# A nanobody against an AbrB/MazE/SpoVT family protein

The target is an AbrB/MazE/SpoVT family DNA-binding domain-containing protein from Acetobacteraceae, possibly just one domain of it. The structures and outcomes described here are all computed, not measured.

Target sequence: MAHNYAKPLTEQVRIERVLSRIPQDWGIRVERVPSQGWKAYLHPPEYDEQEGMFFETLAEALEDIWRKMRR

Starting nanobody: QVQLQESGGGLVQAGGSLRLSCAASGSKKRILEFGWYRQAPGKQRELVAVIIIDNTDYADSVKGRFTISRDNAKNTVYLQMDSLRPEDTAVYYCNAKLKINSPEEYWGQGTQVTVSS

Backbone model:
């Protein structure tokens, strides 16, 4: 019974983690396009808004663009 | 649309230092990513250092000796090169990207760095 408390990260947890890491003064927007999936945008102040790629899940879309902007 | 102008190259003795500069013009917004690359005769161009916003990364061969930095007010990236070695001899190129996930990138003309033993 106790071992059933260990679970893989859910999409909800992954989204919460990445949102907590993005600085609060950055703009964030997301779009969902039927047949293409999710795309995220990050807008650090004084830079152009950055456009992510399409992913099947929102978590993937947020994680990918955040990772690329941190290198 | 974006133009890059390198400066600061030259001849220096081993163990010495140089500071390269690269001024960007033609962009209304800050440059997202600057990179320094180098190419020695007969070798492939290689990444030396990159800065994305304020996050930096380096090639293993230059870690601890080279420092990339930027001055956003001047739209300029720098490469401070300390403890120079003859194997650092190369043409150094500035690179700029405005957007992730875009193939669009801009290059400077290159500046020669020569390290004498």
């Amino acid at each position: 019974m106790a071992h059933n408390y260990a679970k893989p990260l859910t999409e909800q947890v992954r989204i919460e983690r990445v949102l907590s890491r993005i600085p609060q003064d950055w703009g964030i927007r997301v779009e969902r396009v039927p047949s293409q999936g999710w795309k995220a945008y990050l807008h650090p102040p004084e830079y152009d808004e950055q456009e992510g790629m399409f992913f099947e899940t929102l978590a993937e879309a947020l994680e990918d663009i955040w990772r690329k902007m941190r290198r | 649309q974006v133009q890059l102008q390198e400066s600061g190259g030259g001849l220096v003795q081993a163990g010495g230092s140089l500071r390269l500069s690269c001024a960007a013009s033609g962009s209304k917004k800050r440059i997202l990513e600057f990179g320094w690359y180098r190419q020695a005769p007969g070798k492939q161009r290689e990444l030396v250092a990159v800065i994305i916003i304020d996050n930096t990364d380096y090639a293993d061969s230059v870690k601890g000796r080279f420092t990339i930095s930027r001055d956003n007010a001047k739209n300029t990236v720098y490469l401070q090169m300390d403890s120079l070695r003859p194997e650092d001899t190369a043409v150094y190129y500035c690179n700029a990207k405005l957007k992730i996930n875009s193939p669009e990138e801009y290059w400077g003309q290159g500046t020669q760095v020569t390290v004498s033993s």

Nanobody residues are numbered sequentially along the chain, not by an antibody scheme. The starting design reaches the target with all three binding loops. In CDR1, K29, R30 and L32 lie along the target's acidic loop, between E46 and Q50. In CDR2, V50, I52 and N55 meet the target's tail, M69 to R71, while I53 rests on its W26, P44 and Y47. In CDR3, L98, I100 and N101 hydrogen-bond to the target's Q50 and E51 and extend to its last helix at I65, K68 and M69. Every mutation is made in the nanobody, on the best design so far, and judged against that design.

Round 1. I52D puts an acid in CDR2, where isoleucine packs against the target's M69 and R71. The score is essentially unchanged, and isoleucine stays. Aspartate only grazes those residues, and the nanobody's N55 loses touch with the target's R70. Attraction to the basic tail may offset the lost packing.

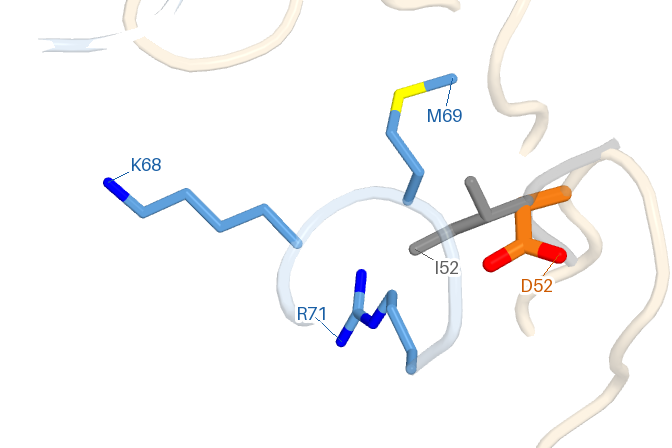
I52D beside the target's K68, M69 and R71, with the old side chain gray, the new one orange and target residues blue. Here and below, any dashes link polar atoms that lie close in one sampled model; the description keeps to bonds found in a majority of the models.

Round 2. R30K exchanges one base for another in CDR1. Arginine lies against the target's E46 and Y47 and shares a backbone hydrogen bond with E46. The mutant is inferior by the score and is dropped. Lysine keeps the packing and forms a salt bridge with E46, but the backbone bond disappears. The nanobody's K29 also pairs with the target's D48, so added salt bridges evidently do not guarantee a better prediction.

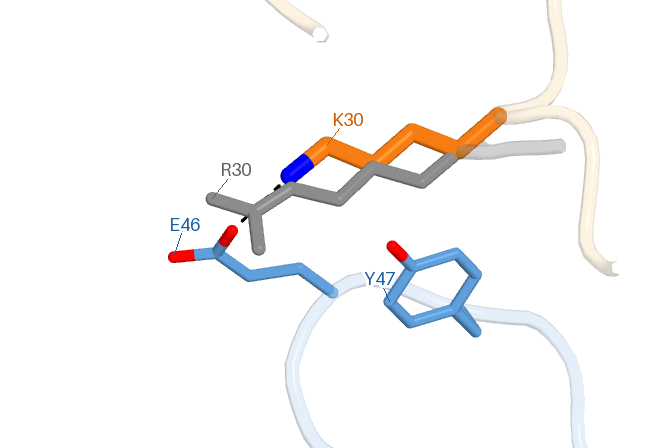
R30K with the target's E46 and Y47.

Round 3. N55R lengthens and charges a CDR2 residue that touches the target's R70. The two designs score about level, so asparagine remains. Arginine hydrogen-bonds to the backbone of the target's M69 and R70 and lies against R70 and R71. Repulsion between like charges plausibly cancels these gains.

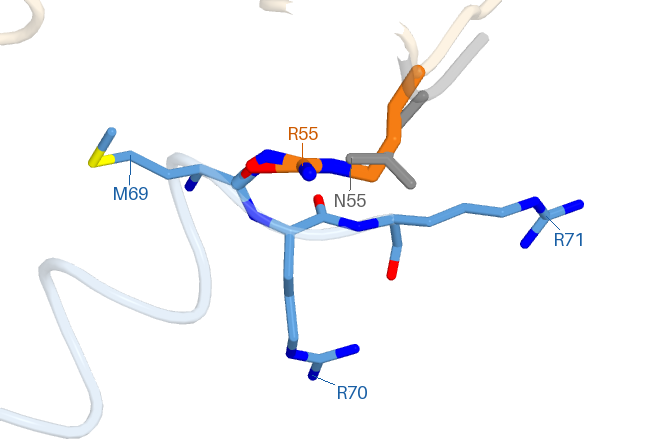
N55R with the target's M69, R70 and R71.

Round 4. R30S removes most of the side chain that covers the target's E46 and Y47. This makes little difference and is not adopted. Serine retains the backbone bond to E46 and still touches Y47, which suggests that arginine's length and charge are dispensable.

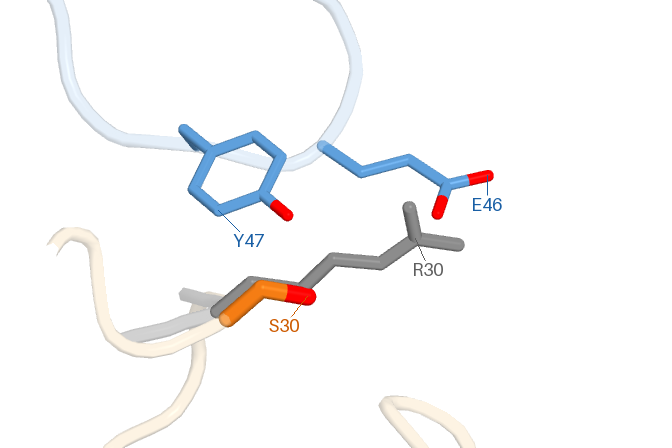
R30S with the target's E46 and Y47.

Round 5. N101W places a large ring in CDR3, where asparagine touches the target's M53 and hydrogen-bonds to K68 and the backbone of E51. By the score, tryptophan is inferior, and it is discarded. It rests on the target's G52, M53 and K68 but makes neither hydrogen bond. Packing alone seems a poor substitute for polar bonding here.

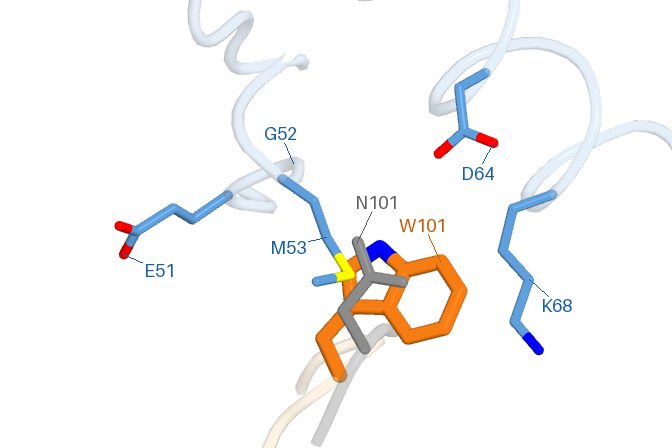
N101W among the target's E51, G52, M53, D64 and K68.

Round 6. N101E replaces the same asparagine, the partner of the target's E51 and K68, with an acid. The result is a near tie, and asparagine stays. Glutamate forms a salt bridge with K68, preserving a polar link that tryptophan lacks. However, it gives up the E51 bond and comes close to the target's acidic D64, which probably uses up any benefit.

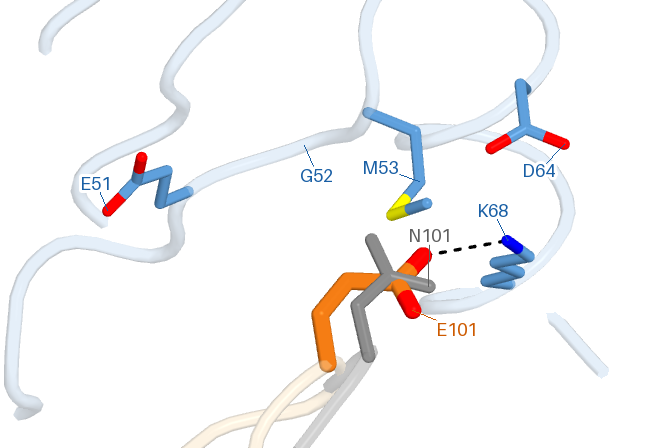
N101E among the target's E51, G52, M53, D64 and K68.

Round 7. I100D charges a CDR3 residue that nestles among the target's Q50, I65, K68 and M69 and bonds to Q50 through its backbone. This design proves inferior by the score and is set aside. Aspartate keeps the backbone bond and pairs with K68, but no longer packs against Q50, I65 or M69. The salt bridge apparently cannot repay the loss of nonpolar contact.

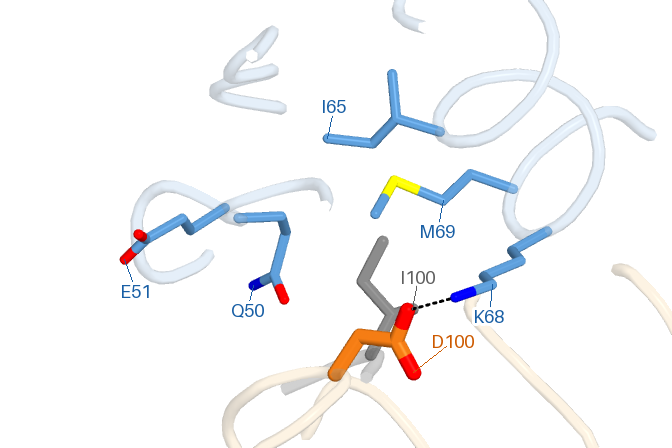
I100D among the target's Q50, E51, I65, K68 and M69.

Round 8. V50L enlarges a CDR2 residue that leans on the target's R71. The score hardly moves, and valine is retained. Leucine has no consistent contact with the target, so the valine contact is probably minor.

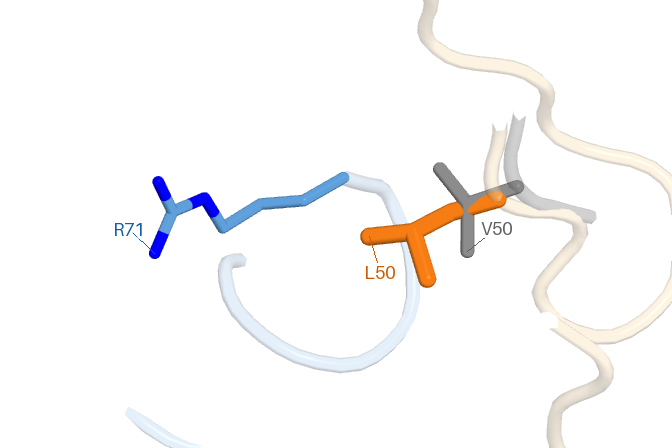
V50L with the target's R71.

Round 9. I100V trims one carbon from the isoleucine lying among the target's Q50, I65, K68 and M69. The outcome is comparable, and isoleucine stays. Valine keeps the backbone bond to Q50 and still packs against K68 and M69. Set beside aspartate, this suggests that nonpolar contact with M69 matters more than reaching I65.

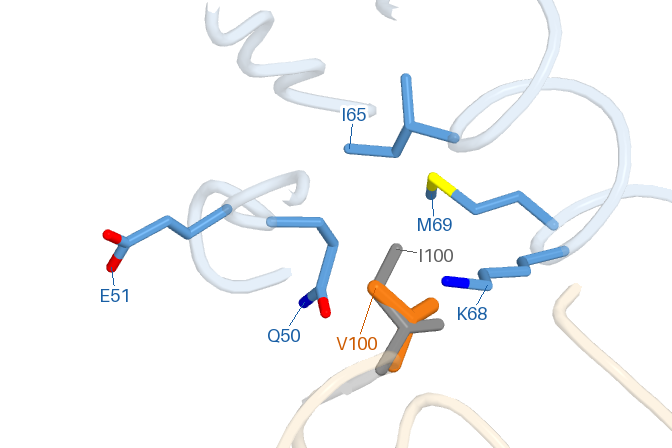
I100V among the target's Q50, E51, I65, K68 and M69.

Round 10. I31M alters a CDR1 residue that only brushes the target's Y47. The score is much the same, and the mutation is not kept. Methionine is equally peripheral. The backbone bond between the nanobody's R30 and the target's E46 vanishes here, as it does in round 9, without a clear cost. Its loss alone therefore does not explain round 2.

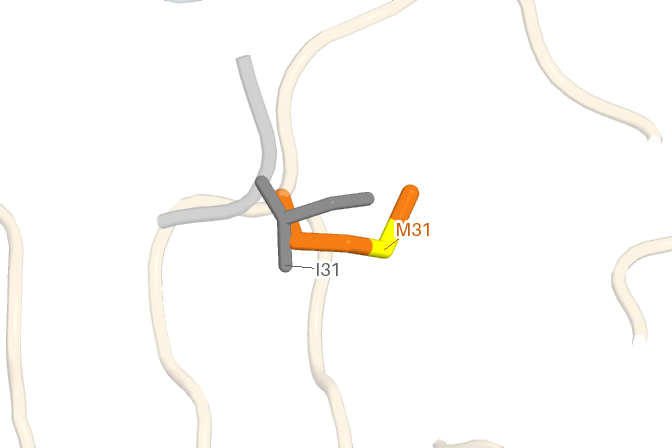
I31M, with no target residue near enough to be drawn.

Round 11. L32W adds bulk in CDR1, where leucine sits against the target's Y47 and Q50. The mutant is far inferior by the score, and leucine stays. Tryptophan touches Q50 and M69 but not Y47. The rigid ring may be too large for the space between the target's loop and helix, although the contacts alone do not account for so large a drop.

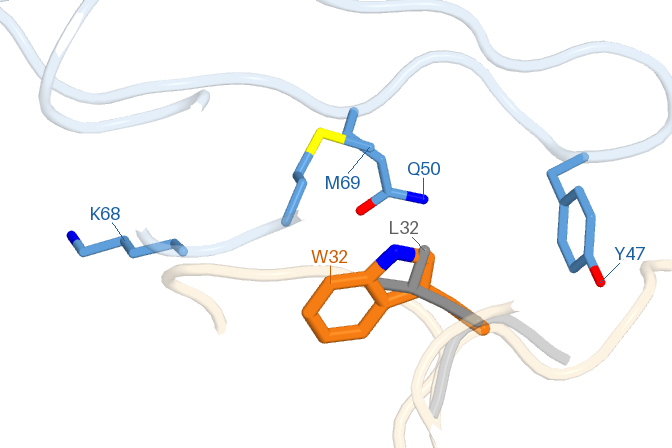
L32W among the target's Y47, Q50, K68 and M69.

Round 12. N55D turns the amide touching the target's R70 into an acid of similar size. It is superior by the score and is carried forward. Aspartate lies against the target's R71, while the nanobody's I52 picks up contact with R70. No salt bridge appears at position 55, but general attraction to the basic tail is a likely reason, consistent with arginine gaining nothing there despite its extra bonds.

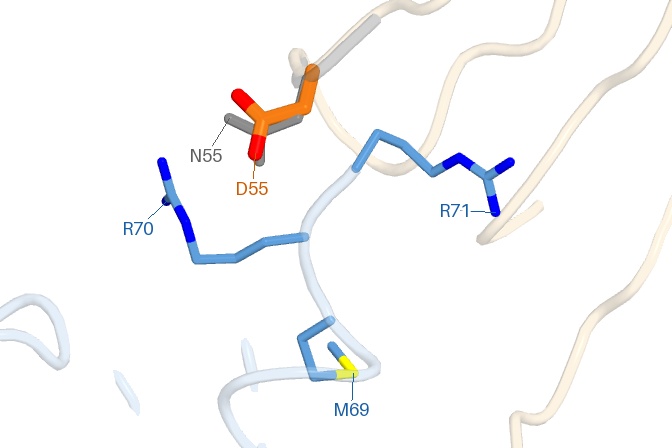
N55D with the target's M69, R70 and R71.

Round 13. I52L, made on the N55D design, moves the branch point of a side chain now touching the target's M69, R70 and R71. By the score, leucine is superior, and it joins the best design so far. It packs against M69 and R71 only. Elsewhere, the nanobody's K29 forms a salt bridge with the target's D48, and its framework residue N72 hydrogen-bonds to Y47. Both bonds also occur in rounds 2 and 10 without benefit, so a subtly better fit of leucine is the more plausible cause.

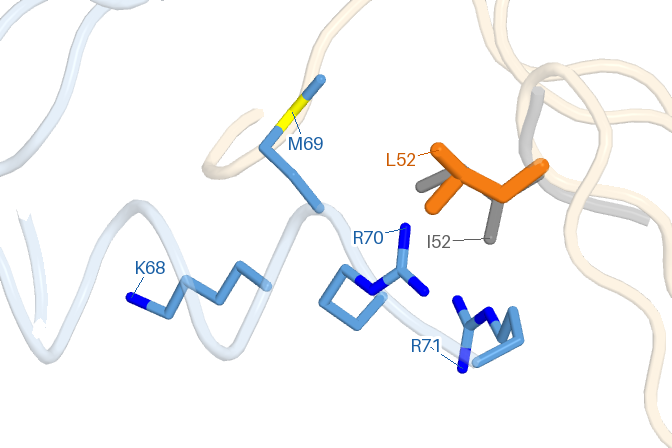
I52L with the target's K68, M69, R70 and R71.

Round 14. L98K introduces a base in CDR3, where leucine's only contact is a backbone hydrogen bond to the target's Q50. The new design is superior by the score, and lysine is kept alongside D55 and L52. It preserves that bond and adds a salt bridge with the target's D48, which the nanobody's K99 now touches too. CDR1 adjusts: K29 and R30 lose salt bridges with the target's D48 and E46, while R30 regains its backbone bond. The likely advantage is that a previously idle side chain now complements the acidic loop.

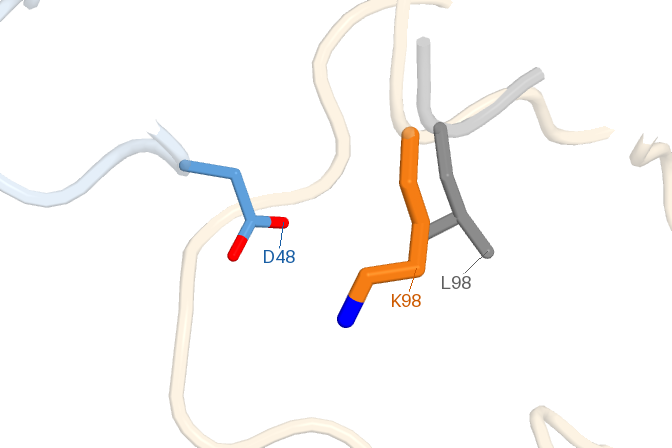
L98K with the target's D48.

Round 15. R30F puts an aromatic ring in place of the arginine lying on the target's E46 and Y47. The score shows no clear difference, so arginine remains. Phenylalanine reproduces both the packing and the backbone bond. Like serine, it indicates that this position needs no charge, and the lysine result stays unexplained.

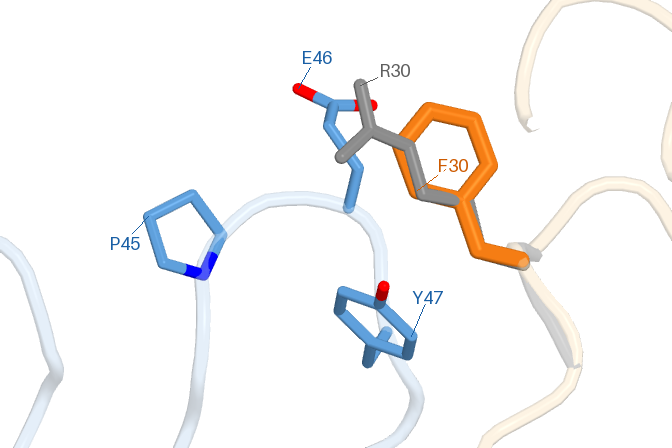
R30F with the target's P45, E46 and Y47.

Round 16. L52Y enlarges the leucine packed against the target's M69 and R71. Tyrosine is inferior by the score and is not taken up. It keeps both contacts and hydrogen-bonds to the backbone of M69. However, the nanobody's L32, V50 and I53 lose their contacts with the target's Q50, R71 and P44, respectively. The ring probably pushes neighboring parts of the interface apart.

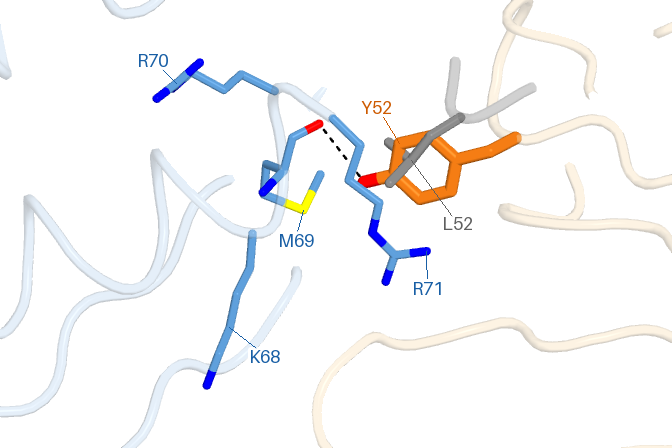
L52Y with the target's K68, M69, R70 and R71.

The best design overall is that of round 14, N55D+I52L+L98K. It is far superior to the start by the score, and its interface is predicted with confidence.

Final nanobody: QVQLQESGGGLVQAGGSLRLSCAASGSKKRILEFGWYRQAPGKQRELVAVILIDDTDYADSVKGRFTISRDNAKNTVYLQMDSLRPEDTAVYYCNAKKKINSPEEYWGQGTQVTVSS

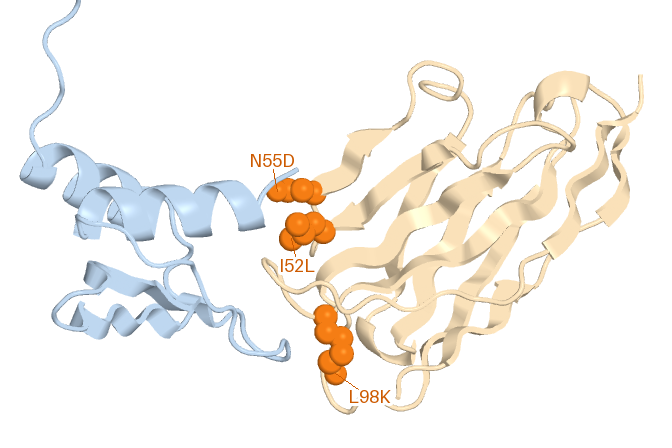
The final complex, with the target pale blue, the nanobody pale orange and the side chains that differ from the start as orange spheres.

The predictions favor a binder that matches both charged regions of this target. A lysine at nanobody position 98 suits D48 in the target's acidic loop. An aspartate at 55 suits the basic tail, where the nanobody's E33 also pairs with the target's R71 in the final model.

Between these regions, the models prefer moderate aliphatic side chains around the target's M69: leucine at 32 and 52, and isoleucine or valine at 100. Position 101 does best with a polar group that can bond to the target's K68. The backbones of 98 and 100 hold the target's Q50, and I53, never varied, covers its W26, P44 and Y47. Positions 30, 31 and 50 tolerate most of the replacements tried but gain nothing from them.

The predictions argue against large aromatic rings at 32, 52 and 101, against lysine at 30, and against trading the nonpolar contact at 100 for a salt bridge.